Client: The target is the cell division protein BolA from Gammaproteobacteria: MEIDDVKNLIVRQVPDAEIYVQGEGCNFSVDVISESFSGISKLNRQKKVLSAIKDQLATGEIHAMSVKAFTPEEWKALTLVSIQ

The starting nanobody, numbered sequentially, is: QVQLQESGGGLVQAGGSLRLSCAASGSISNIISMGWYRQAPGKQRELVAHSFNGGSTDYADSVKGRFTISRDNAKNTVYLQMNSLKPEDTAVYYCNAVQLLPFGRFEHYWGQGTQVTVSS

Structure prediction before any mutation:
């Protein structure tokens, strides 16, 4: 699986997401940012993203995917420094 | 590693304008955000503005409407246009870049800082 193929699968499930895919071979680390995650638990966000690749997990095209899913506000808070 | 080169600071009268620039070089893949923090004497470093890859921005309330952040991704350069400057804007301004690492981790890089002094 290429990184762009993984992105394309995820965007079908989360159309307005900002998506970062890192990895090689069949193991991927994915960060997904979308307002659609607002009000949704961490677990249910992960399930939504993983549902986009369920066939590829079944065939072994993707062996493992680590998913982190954020709202834009959560993403900003994690990336900005509040200390001095 | 990422190196940040700042320019554009100086002395300006109140009501004046300055434009800061910061260029990133080195291992710049997956830089997801660039922006500016500032630190005045005796105060904590605070966010001024940050520009994210998705096009969103974040500004401190104290600079909204006066400062504009922009980013040239092809040059890996961020700019801060500072208008209607006030003596309260006097500080060392630090460029900041955020690099995404696997598993939702971040690495922060900082410039050496550039002095902005606004005289009354």

Consultant: All structures and outcomes here come from computational prediction, not from experiment.

Client: Do the binder substitutions F52→W and V98→T strengthen its hold on BolA?

Consultant: No, predicted binding stays roughly where it was. In CDR2, W52 keeps the old ring's contacts with target K76 and L80 and adds a hydrogen bond to T79. In CDR3, however, T98 only grazes target T79, which valine packs against. These effects may cancel. The starting design remains the template, the best design so far.

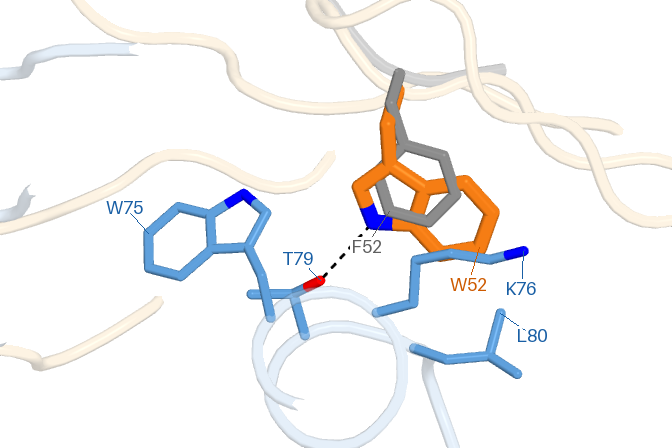
F52→W beside target K76, T79 and L80, with the old side chain gray, the new one orange and target residues blue. Only one of the repeated predictions is pictured each time, with dashes for its possible hydrogen bonds; some don't hold up in repeat predictions, and the text doesn't count them.

Client: Would swapping the template for the H50→Y, F106→D variant improve our hit?

Consultant: No, it is a large predicted setback. In the template, CDR2's H50 rests on target L80, and CDR3's F106 lies against the target's helical W75, L78 and T79. The variant cannot be placed reliably. A charge on that largely nonpolar patch is plausibly costly, though tyrosine may contribute.

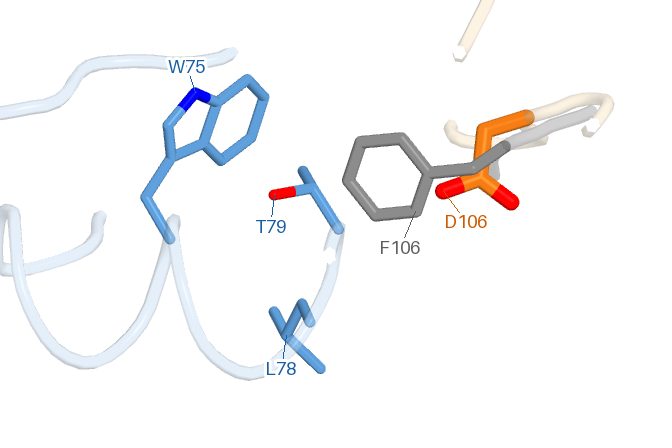
F106→D overlaid on the template's pose, near target W75, L78 and T79.

Client: Should I expect F52→P, S56→D and L100→G to leave binding intact, or change it?

Consultant: Expect a change, much for the worse. No dependable binding arrangement emerges. Glycine removes the CDR3 side chain covering target Y20, D31 and W75, while proline removes the ring on target K76 and L80. Those losses probably matter more than replacing binder S56, which hardly reaches the target.

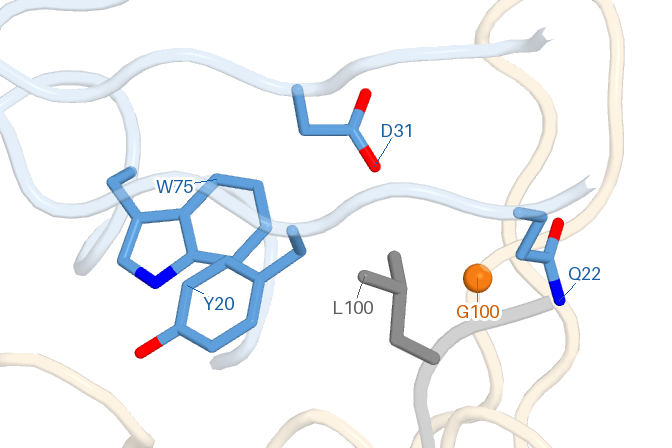
L100→G with target Y20, Q22, D31 and W75.

Client: Do L100→E and F106→I confer improved recognition?

Consultant: No, predicted recognition worsens. The variant's placement is uncertain, so I can only infer why. Glutamate would bring negative charge near target D31, and isoleucine may cover target W75, L78 and T79 less well than a ring.

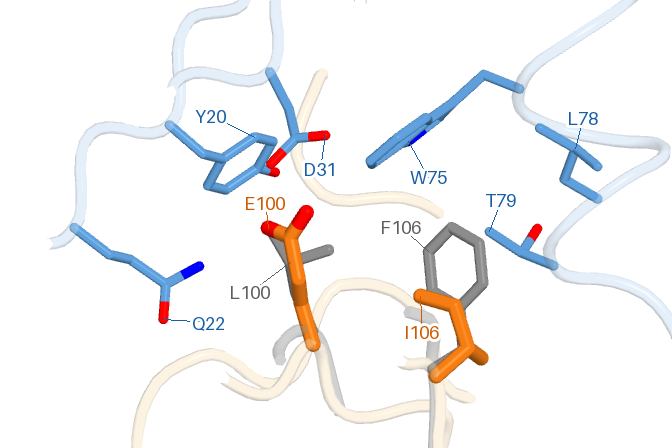
L100→E and F106→I overlaid on the template's pose, near target Y20, D31, W75 and L78.

Client: True or false: relative to the template, L101→F with F106→H would favor binding.

Consultant: True, in the prediction, and this variant becomes the template. H106 keeps phenylalanine's contacts with target W75, L78 and T79, while F101, like leucine, only brushes target Q22. Binder F52 gains packing on target T79, but the contacts do not clearly explain the improvement.

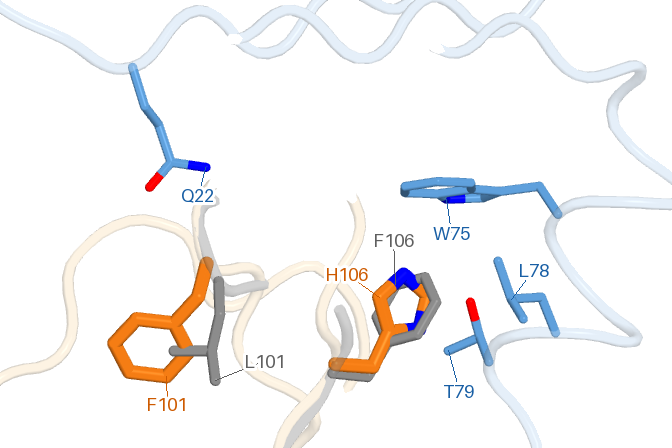
F106→H and L101→F with target Q22, W75, L78 and T79.

Client: Evaluate S56→T with G104→S: better binder, worse binder, or equivalent?

Consultant: A better predicted binder, and both substitutions carry forward. In CDR3, G104 skims target D31 and K68, whereas serine's hydroxyl hydrogen-bonds to D31. Binder H106 also gains a hydrogen bond to target T79. T56 still scarcely meets target K76, so S104 seems the likelier contributor, though neither is tested alone.

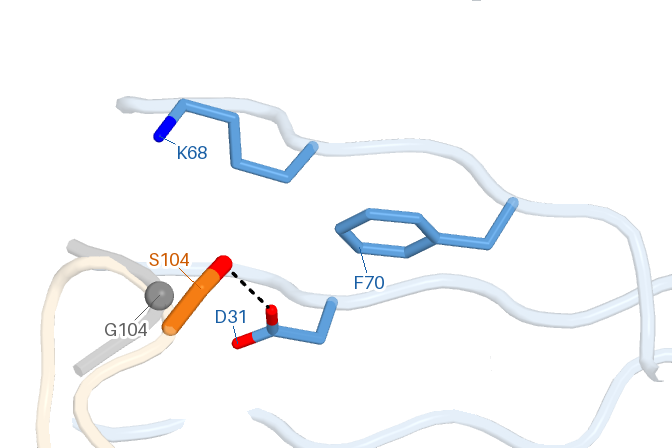
G104→S with target D31, K68 and F70.

Client: Do I32→F, G54→K and F103→R strengthen the hold?

Consultant: No, modelled binding gets much weaker. In CDR1, F32 keeps target Y20 and W75 and adds T79. But K54 packs against target E18 without glycine's backbone hydrogen bond to it, and R103 loses phenylalanine's packing on target S66. The losses along the target's strands may outweigh the added contact.

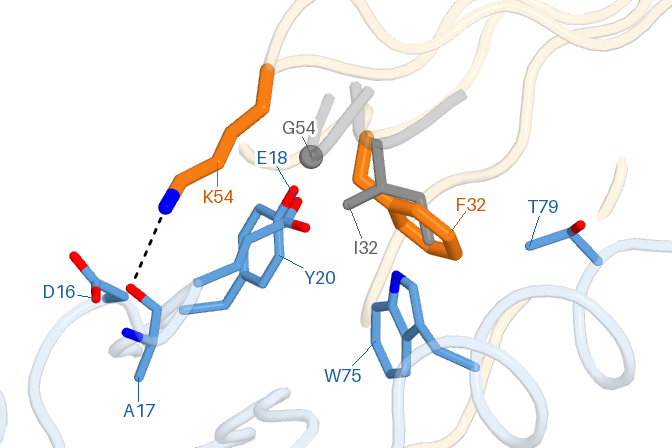
I32→F and G54→K with target E18, Y20, W75 and T79.

Client: Would swapping the template for the L100→R, H106→F variant improve our hit?

Consultant: No, the prediction is a major setback. R100 forms a salt bridge with target D31 but gives up leucine's contact with W75. F106 keeps histidine's packing without its hydrogen bond to target T79. I suspect the charge pair cannot replace leucine's nonpolar fit.

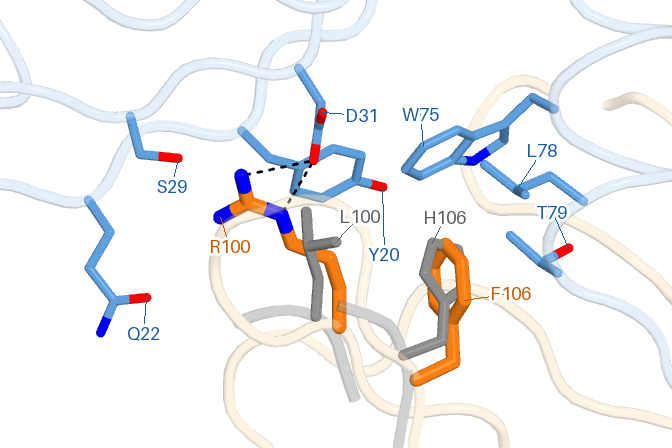
L100→R and H106→F with target Y20, D31, W75 and T79.

Client: Should I expect N30→Y, D58→E and H106→F to leave binding intact, or change it?

Consultant: Expect a change for the better, making this the new template. In CDR1, N30 only grazes the target, whereas Y30 packs against target V21 and Q22 and hydrogen-bonds to V21's backbone. In CDR2, the longer E58 adds a salt bridge to target K76. F106 loses the hydrogen bond to target T79 but reaches S82. Its presence here suggests that L100→R is the previous variant's main problem.

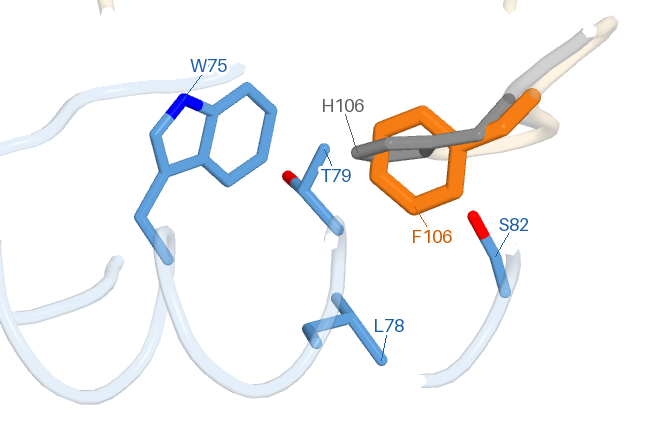
H106→F with target W75, L78, T79 and S82.

Client: Do G54→N, T57→S and F106→L improve recognition?

Consultant: No, computed recognition is essentially unaffected, so the template stays. Binder positions 54 and 57 lose their backbone hydrogen bonds to target E18 and K76, and L106 retains only target L78. New framework contacts, Y37 with target V81 and L47 with target L80, may compensate.

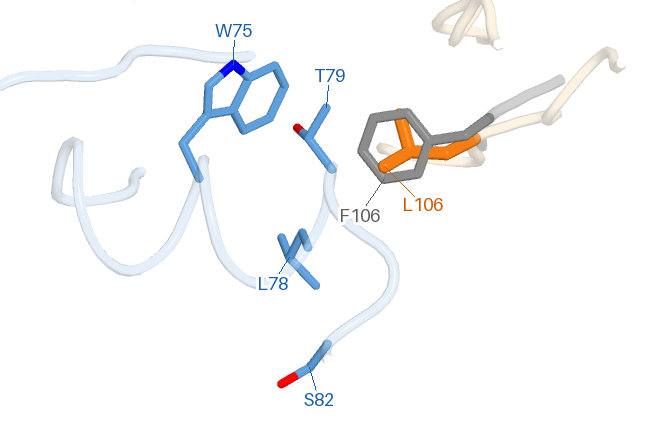
F106→L with target W75, L78, T79 and S82.

Client: True or false: Y30→F, S104→V and F106→I would favor binding.

Consultant: False; they are predicted to disfavor it. Removing the hydroxyls at binder positions 30 and 104 eliminates hydrogen bonds to target V21 and D31. I106 keeps just a glancing contact with target T79. V104's new packing against target K68, F70 and L78 apparently cannot make up the difference.

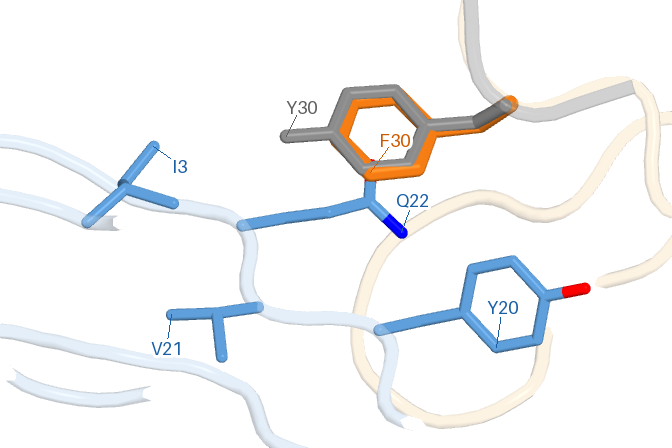
Y30→F with target Y20, V21 and Q22.

Client: Evaluate P102→R with F106→Y: better, worse, or equivalent?

Consultant: A far worse binder, as modelled. In CDR3, R102 keeps proline's contact with target Q22 and adds S29. Y106 hydrogen-bonds to target D31 and W75 but leaves S82. These contacts hardly explain the drop; losing proline's rigidity or burying a hydroxyl might.

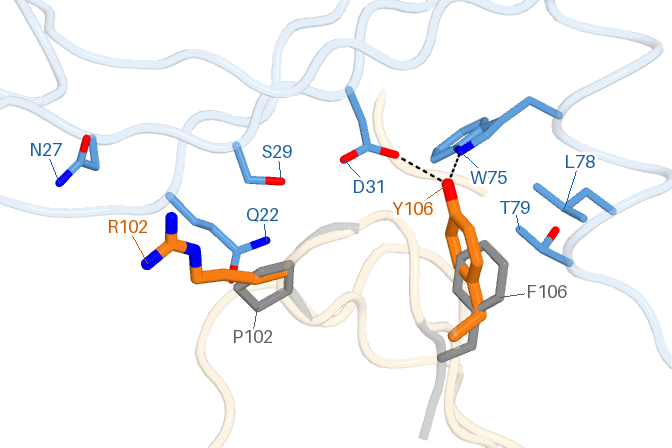
F106→Y and P102→R with target Q22, S29, D31 and W75.

Client: Do F52→I, T56→Y and F106→V strengthen the hold?

Consultant: No, predicted binding weakens sharply. I52 keeps target K76 but loses T79 and L80, and V106 touches only target L78. Y56 adds target P72, yet replacing both phenylalanines with smaller branched side chains probably uncovers too much of that helix.

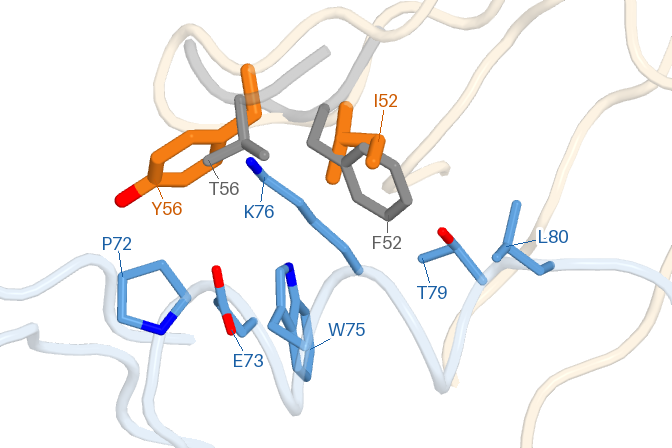
F52→I and T56→Y with target P72, K76, T79 and L80.

Client: Would moving to the L100→Y, S104→A variant improve our hit?

Consultant: No, it is a severe computed setback. Y100 keeps leucine's packing partners and hydrogen-bonds to target D31, but loses the backbone bond to Q22. A104 trades serine's bond to target D31 for contact with F70. Binder Y30 and G54 also lose contacts, so the bulkier tyrosine may shift the fit.

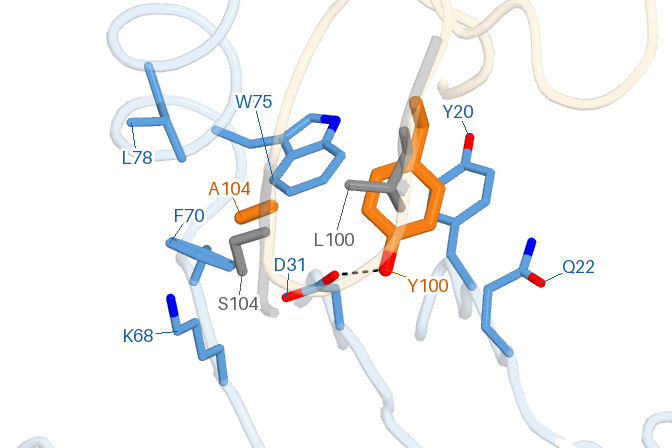
L100→Y and S104→A with target Y20, Q22, D31, F70 and W75.

Client: Should I expect N53→D, T56→V and P102→K to leave binding intact, or change it?

Consultant: Expect it to become much worse. In CDR2, D53 preserves asparagine's hydrogen bond to target Y20 but puts negative charge beside E18, and binder G54 loses its bond to that glutamate. V56 still meets target K76, while K102 keeps target Q22 and adds S29. Repulsion is a plausible cause, as is losing proline again.

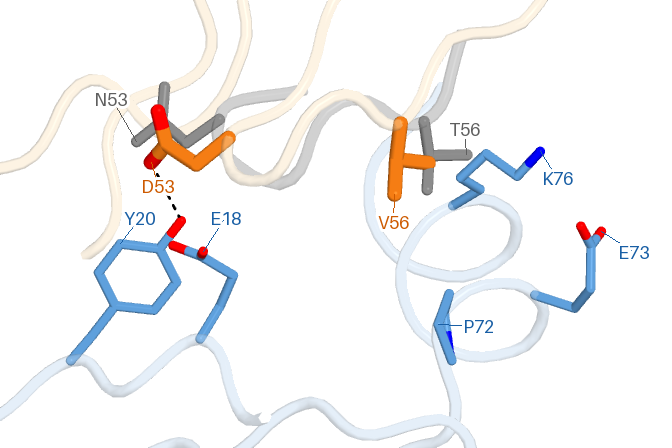
N53→D and T56→V with target E18, Y20 and K76.

Client: Do I32→V and F106→Y confer improved recognition?

Consultant: No, predicted recognition worsens greatly. The smaller V32 still contacts target Y20 and W75. Y106 again hydrogen-bonds to target D31 and W75, now losing L78 and S82. Both variants with this tyrosine fare badly, suggesting its hydroxyl fits poorly, though neither isolates it.

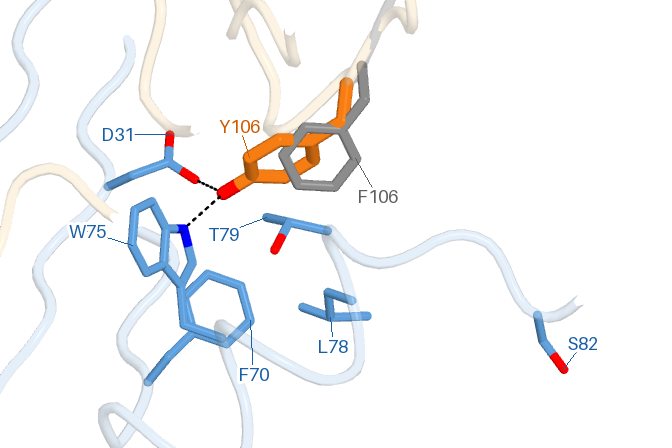
F106→Y with target D31, W75, L78, T79 and S82.

Client: Which design is best overall?

Consultant: The template carrying N30→Y, S56→T, D58→E, L101→F and G104→S, with position 106 back to phenylalanine. It has a confidently modelled interface and is predicted to bind far better than the start: QVQLQESGGGLVQAGGSLRLSCAASGSISYIISMGWYRQAPGKQRELVAHSFNGGTTEYADSVKGRFTISRDNAKNTVYLQMNSLKPEDTAVYYCNAVQLFPFSRFEHYWGQGTQVTVSS

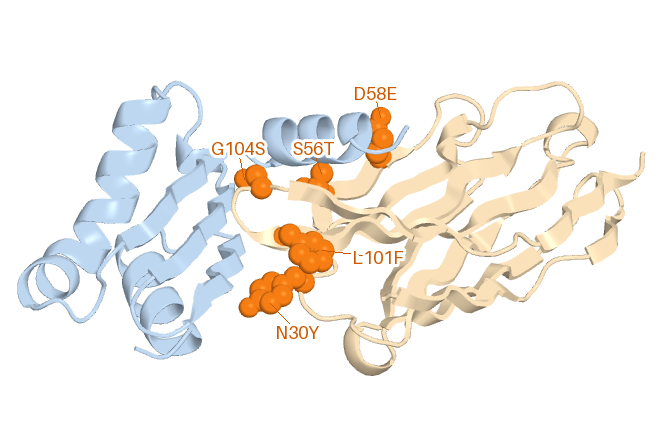
The final complex, with the target pale blue, the binder pale orange and side chains that differ from the start as orange spheres.

Client: What does this target want from a binder?

Consultant: The predictions favor nonpolar cover over target Y20 and the helix from W75 to L80, supplied by binder I32, F52, L100 and F106. Every variant replacing L100 does worse. Position 52 appears to prefer an aromatic ring, while 106 accepts phenylalanine, histidine or leucine, given suitable accompanying substitutions.

Around that core, they favor well-placed polar partners: binder Y30 for target V21's backbone, a small hydroxyl at 104 for target D31, neutral N53 for target Y20, and E58 for target K76.

They disfavor variants with charge at binder positions 100 or 106, tyrosine or beta-branched residues at 106, an acid beside target E18, or a basic residue replacing binder P102. Because the substitutions come in groups, each preference is an inference. Added hydrogen bonds and salt bridges seem to help most when the nonpolar core stays in place.